Engineer: The target is small nuclear ribonucleoprotein Sm D2 from Oxymonadida, possibly just one domain of it, and the binder is a 93-residue minibinder.

Target: MQASGVSEEKVENKDDFTTGPLAVLYHSVKEHSQIFVHLRNNRKLLGRVKAFDRHMNLVMENVKEYWTEYPRKGKGLKRGKPVNKDRYHAKLFLRGDSVVVIVRNPHA

Starting binder: MSEKEFERLKKELEKEAIKAKSSLEAYRVLSSFFDRLEAEDLSEEEQYRYQQEFLRSLAELGKKRLVPTKGLYLAPGYYPGGPNLYIDDSEDQ

A model of the two together, with the target as the first chain:
Amino acid sequence: MQASGVSEEKVENKDDFTTGPLAVLYHSVKEHSQIFVHLRNNRKLLGRVKAFDRHMNLVMENVKEYWTEYPRKGKGLKRGKPVNKDRYHAKLFLRGDSVVVIVRNPHA
Amino acid sequence: MSEKEFERLKKELEKEAIKAKSSLEAYRVLSSFFDRLEAEDLSEEEQYRYQQEFLRSLAELGKKRLVPTKGLYLAPGYYPGGPNLYIDDSEDQ
């Protein structure tokens, strides 16, 4: 499924994005700044937003994805020691319904 | 984990979130809650429902200024089954 229907450069807008809840995405695109995104599957993304729409579908670039794996392996007990993982994505399309938290300008 | 154990954990972490002095600290409480849910042997539906219940509670605490949420944008789809849509809502969160 190529994102050929995804408007990475087409912001479907009525010029409302400079204010309101999507302003963080608008300014991130304009300023080429990073944001931190927490997903429903508990994965976290740190990267630059290239394009977005009013449904919070995102095209992100230079994305570092972080998650934790629990090596349970069906051993039956509760859980093994968690292992933190990461992965790099040069470009990533993200459905808006997977986003639960956006953290703007995480403190350095 | 039983639902009663979940409710106790949720209330405990709500109290921790109220003690947060920055939105980053509040986010860390939220993230640790989600980590605990993922570590439990929950069905996908149970995990999602519990996530949404905590997100809703955190958003309400933020509206009451009991938890600092500046710089955190909680998705509008806090409810189960709904799309996470940001529909042209100009109201301050």

Where is the site?

Analyst: Mainly on the target's strands, around Phe36, His38, Asn42 and Val100 to Arg104, with loop residues such as Arg40 and Tyr70. The binder lays its second and third helices against this surface and pairs a strand with the target's backbone. All structures and outcomes here come from a prediction model and may not reflect real binding. Each trial is compared with the parent, the best design so far.

Engineer: Does Y27Q bind more tightly or more loosely than the parent?

Analyst: Far more loosely, in the prediction. Tyr27, on the binder's second helix, packs against the target's Phe36, His38, Val101 and Val103 and hydrogen-bonds to His38. With glutamine, no reliable pose emerges. It can hydrogen-bond, but probably cannot cover that largely hydrophobic patch as a ring does.

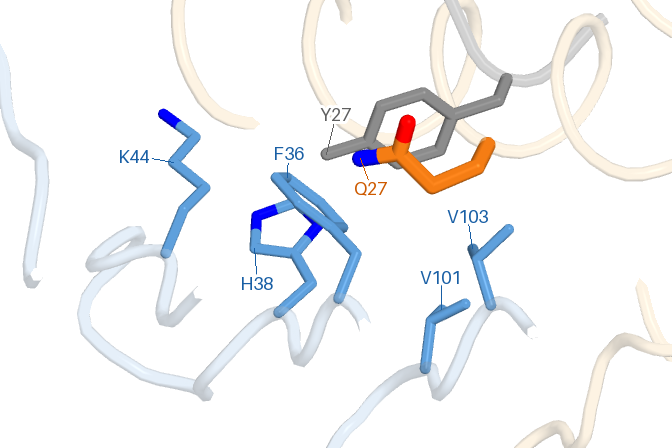
Y27Q beside target Phe36, His38, Val101 and Val103, with the old side chain gray, the new one orange and target residues blue. In every panel, a dashed line is a polar contact in that particular model; the text goes by what most predictions agree on, which may be fewer bonds.

Engineer: Does S31L give better affinity?

Analyst: No, much poorer predicted affinity. The binder's Ser31, a turn along that helix, only grazes the target's His38 and Lys44. The leucine variant has no dependable placement, perhaps because a bulky, nonpolar group crowds this polar spot.

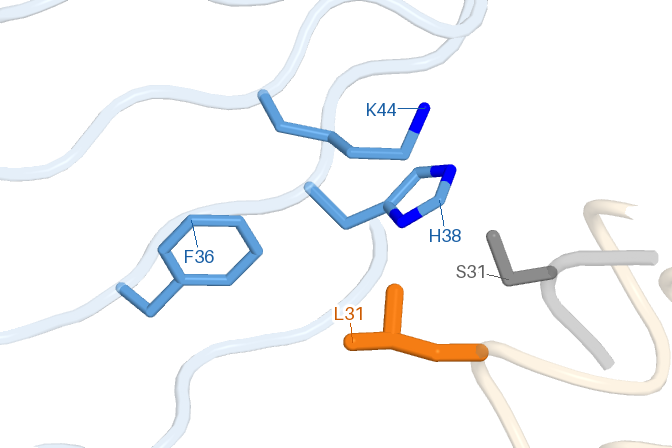
S31L with target Phe36, His38 and Lys44.

Engineer: Does F34G retain, exceed or fall short of the parent's binding?

Analyst: It is predicted to fall far short. The binder's Phe34 rests on the target's His38 and Val100, and with glycine the model cannot settle on a complex. Glycine removes the packing surface and may also loosen the second helix.

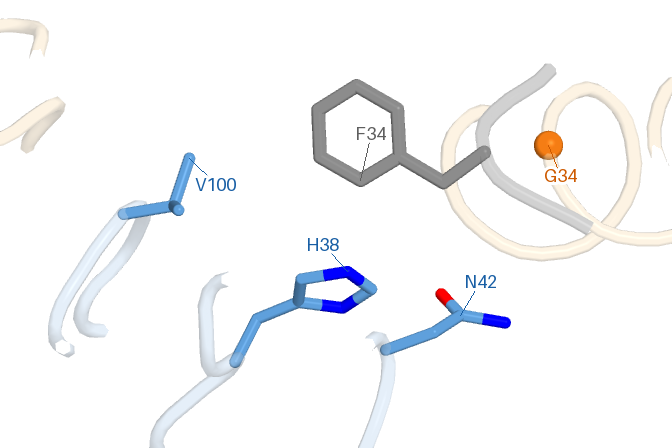
F34G with target His38, Asn42 and Val100.

Engineer: True or false: E38K costs some binding.

Analyst: True, a loss is expected. Glu38, late in the binder's second helix, hydrogen-bonds to the target's Asn42 and lies against it and Tyr70. Lysine leaves the pose uncertain. It cannot accept a hydrogen bond, and its positive charge may suit a site near the target's Arg40 and Lys44 poorly.

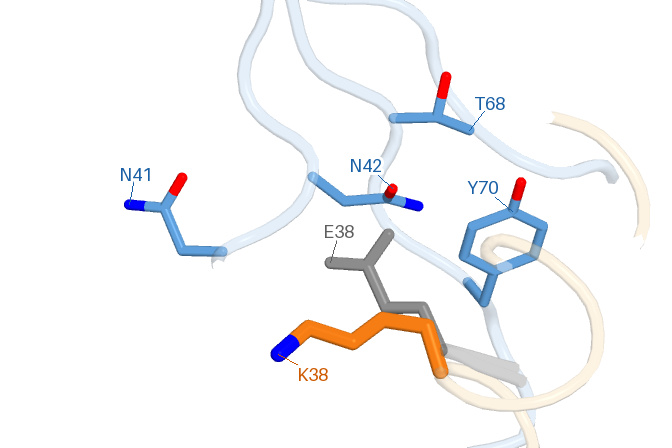
E38K with target Asn41, Asn42 and Tyr70.

Engineer: Would Y86V raise or lower binding?

Analyst: Lower it, by the prediction. The binder's loop residue Tyr86 leans on the target's Pro21, a common pairing for an aromatic ring. Valine, probably too short, keeps no lasting contact, and the binder shifts.

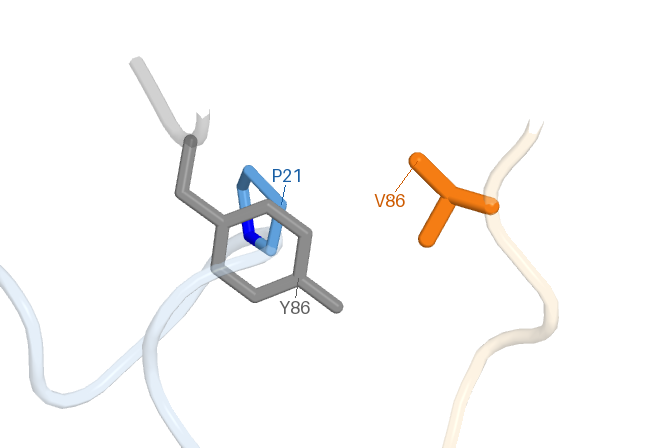
Y86V near target Pro21, with the old binder laid onto the new pose.

Engineer: Is E38P tighter or looser?

Analyst: Much looser, as modelled. In place of glutamate's contacts with the target's Asn42 and Tyr70, there is no trustworthy pose. Proline cannot make that side-chain hydrogen bond and likely distorts the helix too.

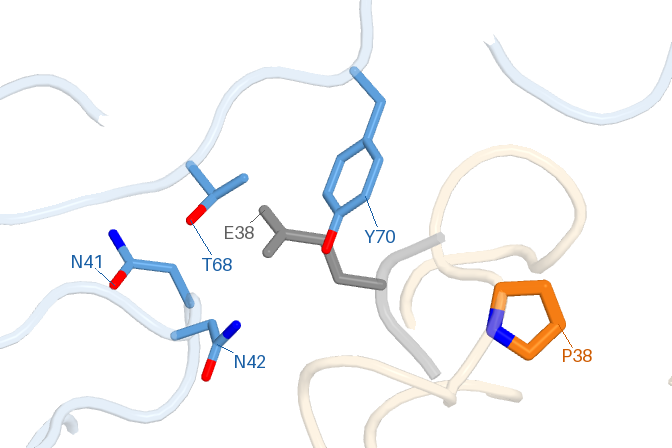
E38P near target Asn42 and Tyr70, with the variant laid onto the earlier design's pose.

Engineer: Does L55F+D88P improve affinity?

Analyst: No, computed affinity is poorer. Leu55, on the binder's third helix, packs against the target's Val100, while Asp88 sits in a binder loop without a regular contact. The variant's placement is unclear. The ring may be too large or proline may strain the loop; this trial cannot separate them.

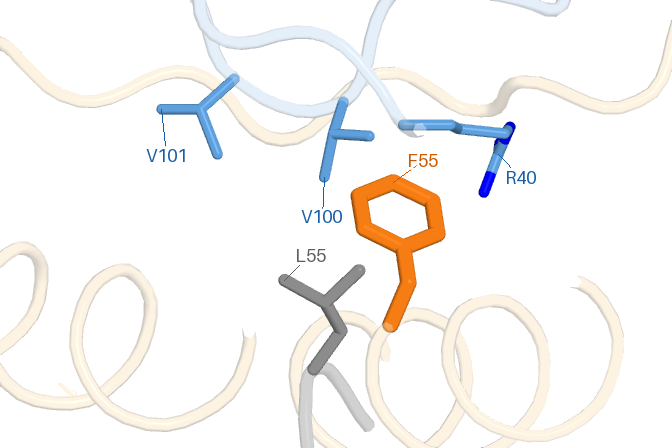
L55F with target Arg40, Val100 and Val101.

Engineer: Does E38D+E40A retain, exceed or fall short?

Analyst: It roughly retains predicted binding, so the parent stays. The shorter aspartate only brushes the target's Asn42, giving up the hydrogen bond and the Tyr70 packing, and the pose moves. Binder loop position 40 makes no consistent contact either way. Those glutamate contacts thus look dispensable, and keeping an acid in an intact helix may matter more, though E40A could be compensating.

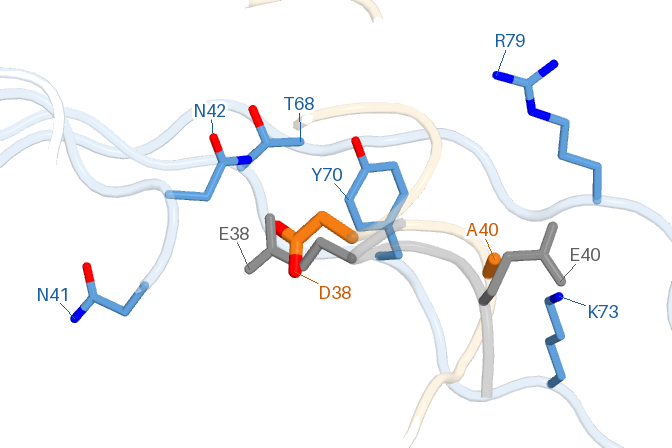
E38D+E40A with target Asn42, Tyr70, Lys73 and Arg79.

Engineer: True or false: F34W gives up binding.

Analyst: True in the model, though less than with glycine. Where phenylalanine fits against the target's His38 and Val100, tryptophan yields no convincing arrangement. It is still aromatic, but probably too large for the space.

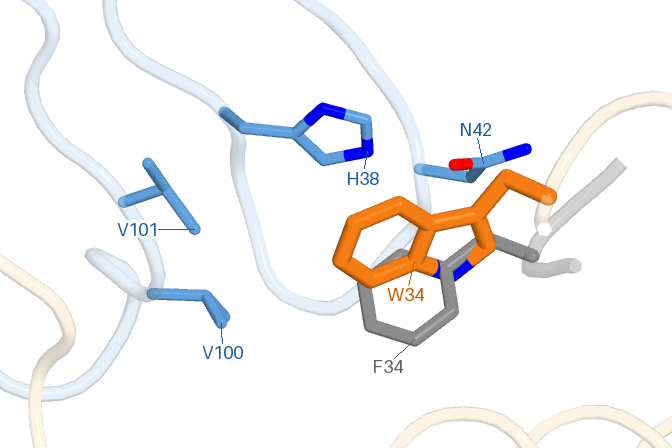
F34W with target His38, Val100 and Val101.

Engineer: Should Y27L raise or lower binding?

Analyst: Lower it sharply, the model predicts. As with glutamine, the complex is poorly defined. Leucine is hydrophobic but lacks tyrosine's flat ring and its hydrogen bond to the target's His38. Neither polarity nor hydrophobicity alone seems enough.

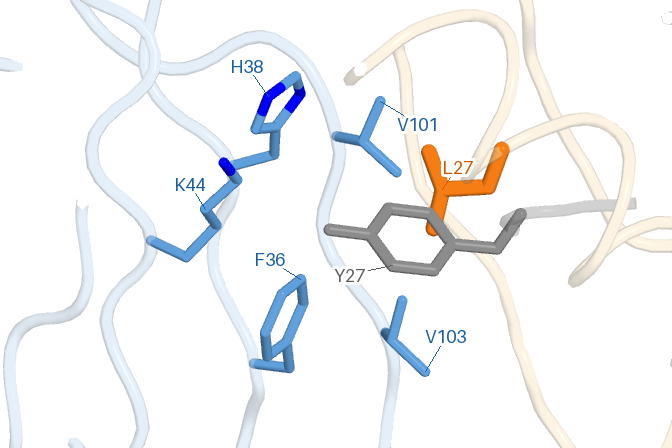
Y27L with target Phe36, His38, Val101 and Val103.

Engineer: Does L72A tighten or loosen binding?

Analyst: It loosens predicted binding greatly. Leu72, on the binder's strand, packs on the target's Val103, and the alanine variant finds no secure position. The strand pairing probably needs hydrophobic side-chain support as well as backbone hydrogen bonds.

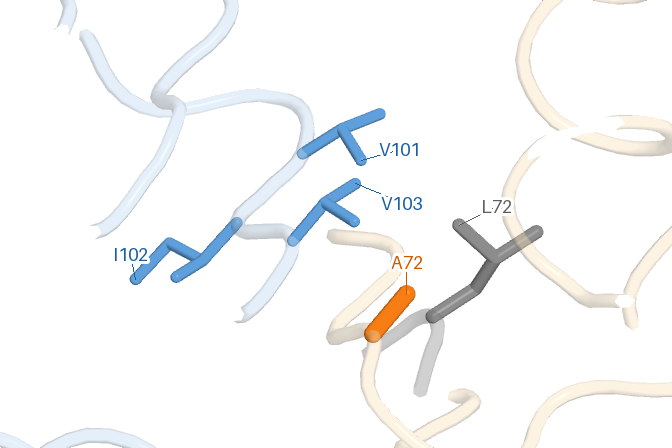
L72A with target Val101, Ile102 and Val103.

Engineer: Is affinity better with L55S?

Analyst: Yes, predicted affinity is far better, and this becomes the parent. Serine hardly reaches the target's Val100, which leucine packs against, but the binder repositions. Its Phe34 gains packing on the target's Val101, Gln51 on Arg40, and Tyr73 on Met56. Its Tyr73 leaves the target's Val24, and Tyr86 leaves Pro21. A smaller side chain may let the binder seat better, which would also fit the loss with L55F+D88P.

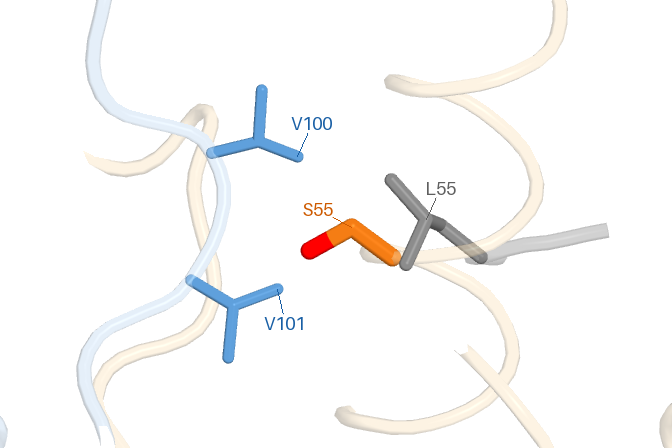
L55S with target Val100 and Val101.

Engineer: Does F34N+L85K match, exceed or fall short of this parent?

Analyst: It falls far short in the prediction, with no credible pose. The binder's Phe34 now covers the target's His38, Val100 and Val101, and its loop residue Leu85 skims the target's Ala51, Phe52 and Asp53. Small, polar asparagine is a plausible cause, but the lysine may contribute.

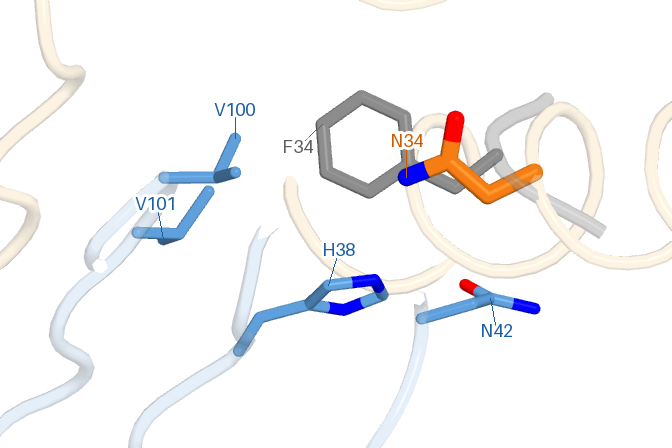
F34N with target His38, Val100 and Val101.

Engineer: True or false: F34L+Y48E costs binding.

Analyst: True, the expected loss is large, and the binding mode is unresolved. Besides the ring at binder position 34, this removes Tyr48, which packs on the target's Arg40 from the third helix. Glutamate might pair with arginine, but offers no ring to lie against it. Either substitution could be responsible.

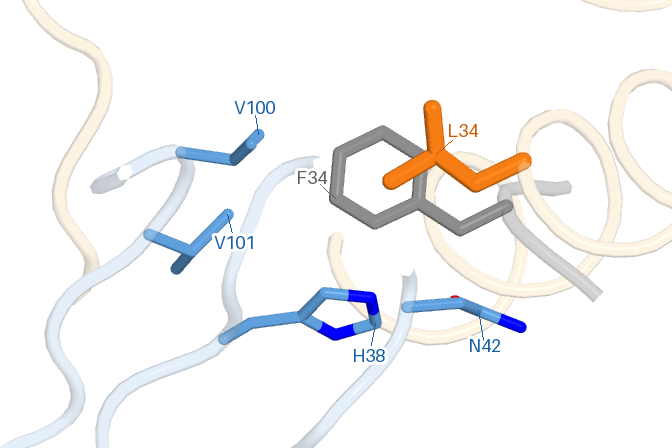
F34L, from F34L+Y48E, with target His38, Val100 and Val101.

Engineer: Would F34L alone raise or lower binding?

Analyst: Lower it greatly, as computed. Leucine still packs on the target's His38 but loses Val100 and Val101, suggesting that phenylalanine's shape is needed to span them. This substitution suffices for a large loss, so the effect of Y48E remains unknown.

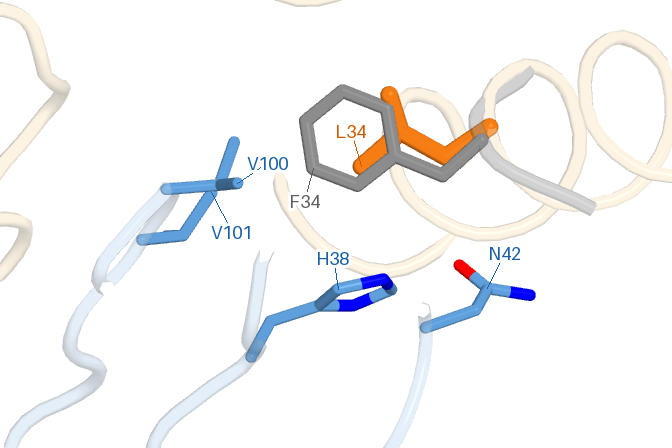
F34L with target His38, Asn42, Val100 and Val101.

Engineer: Does G71F bind more tightly or more loosely?

Analyst: Neither; predicted binding is about equal, and the parent stays. Gly71, just before the binder's strand, makes a backbone hydrogen bond with the target's Arg104. Phenylalanine keeps it and adds packing on Arg104, while the binder's Tyr73 loses packing on the target's Val99. The changes may cancel.

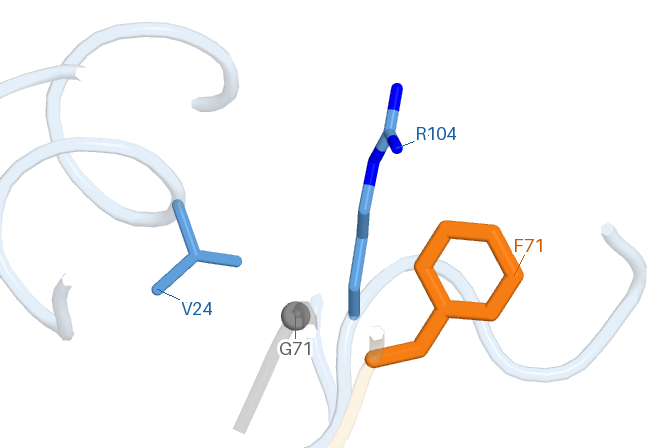
G71F with target Val24 and Arg104.

Engineer: Does Q47F+P83E give better affinity?

Analyst: Yes, better predicted affinity, making it the new parent. Gln47, on the binder's third helix, scarcely meets the target's Arg40, whereas phenylalanine packs on Asn42. In a binder loop, Pro83 has a backbone hydrogen bond with the target's Arg54, and glutamate holds no stable contact.

The pose shifts. The binder's Gln51 moves its hydrogen bond from the backbone of the target's Arg40 to that of Leu39, and its Tyr86 comes off the target's Tyr26. Its Tyr73 also loses packing on the target's Val99. The new ring may explain the gain, but neither substitution is tested alone.

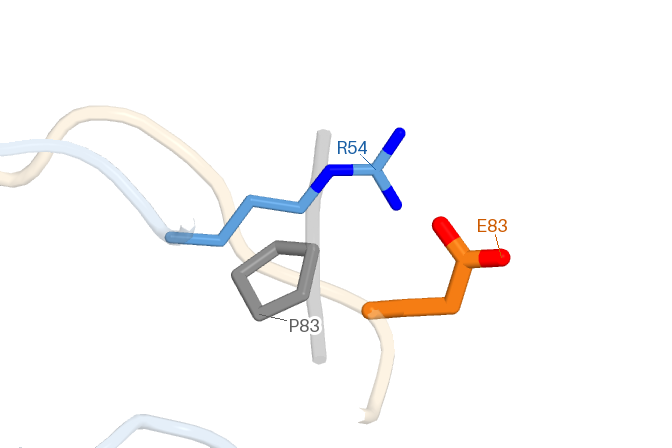
P83E near target Arg54, with the old binder laid onto the new pose.

Engineer: Does L24E+S31Q retain, exceed or fall short?

Analyst: It is expected to fall far short. Leu24, on the binder's second helix, packs on the target's Phe36 and Pro106; glutamate only grazes Pro106 and His107. Gln31, like serine, lightly touches the target's His38 and Lys44. The binder moves, its Tyr73 regaining the target's Val99 and its Asp35 losing a salt bridge to Lys44. A charge on the hydrophobic patch may be the cause, though added bulk at position 31 could also hurt, as S31L suggests.

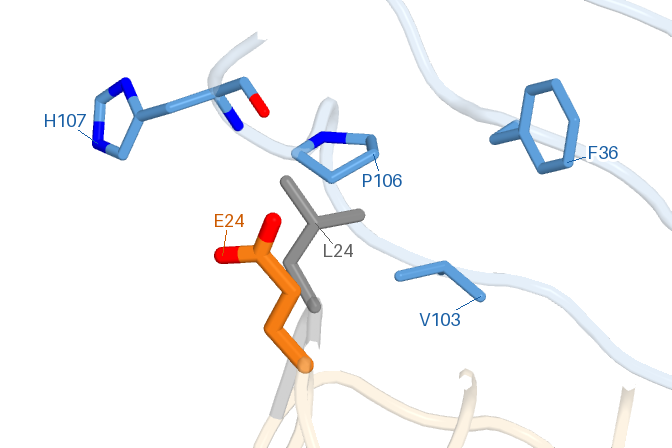
L24E with target Phe36, Pro106 and His107.

Engineer: Which design is best overall?

Analyst: The one carrying L55S+Q47F+P83E. It is predicted to bind far better than the start, with a confidently modelled interface.

Final binder: MSEKEFERLKKELEKEAIKAKSSLEAYRVLSSFFDRLEAEDLSEEEFYRYQQEFSRSLAELGKKRLVPTKGLYLAPGYYPGGENLYIDDSEDQ

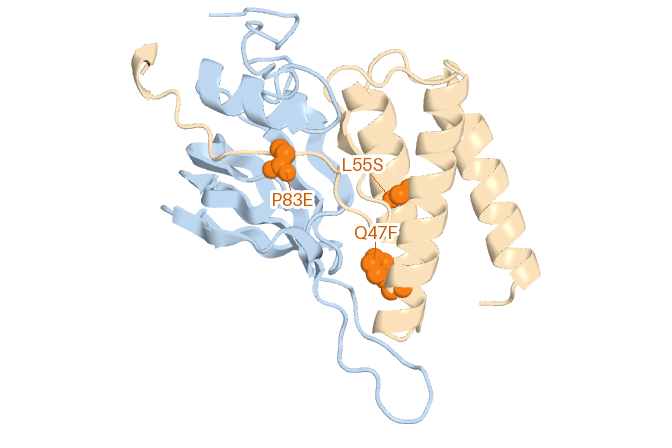
The final complex, with the target pale blue, the binder pale orange and the side chains that differ from the start as orange spheres.

Engineer: What does this target want from a binder?

Analyst: The predictions favor close-fitting cover for the target's Phe36, His38, Val100, Val101 and Val103. On the binder, that means Tyr27 with both ring and hydroxyl, Phe34 and Leu72, probably helped by Leu24. Backbone hydrogen bonds from binder residues 71, 73 and 75 hold the target's Arg104, Ile102 and Val100.

At the polar edge, the best design sets its Asp35 against the target's Asn42 and Lys44, an acid at 38 and Phe47 beside Asn42, and Tyr48 and Gln51 against Arg40. Of these, only position 38 is varied alone. Small serine is favored at binder positions 31 and 55.

The predictions argue against replacing the binder's rings at 27 and 34, shrinking Leu72, adding bulk at 31, or putting lysine or proline at 38. Added contact does not guarantee a gain, and the largest predicted improvement comes from trimming a side chain as the binder settles into a new pose.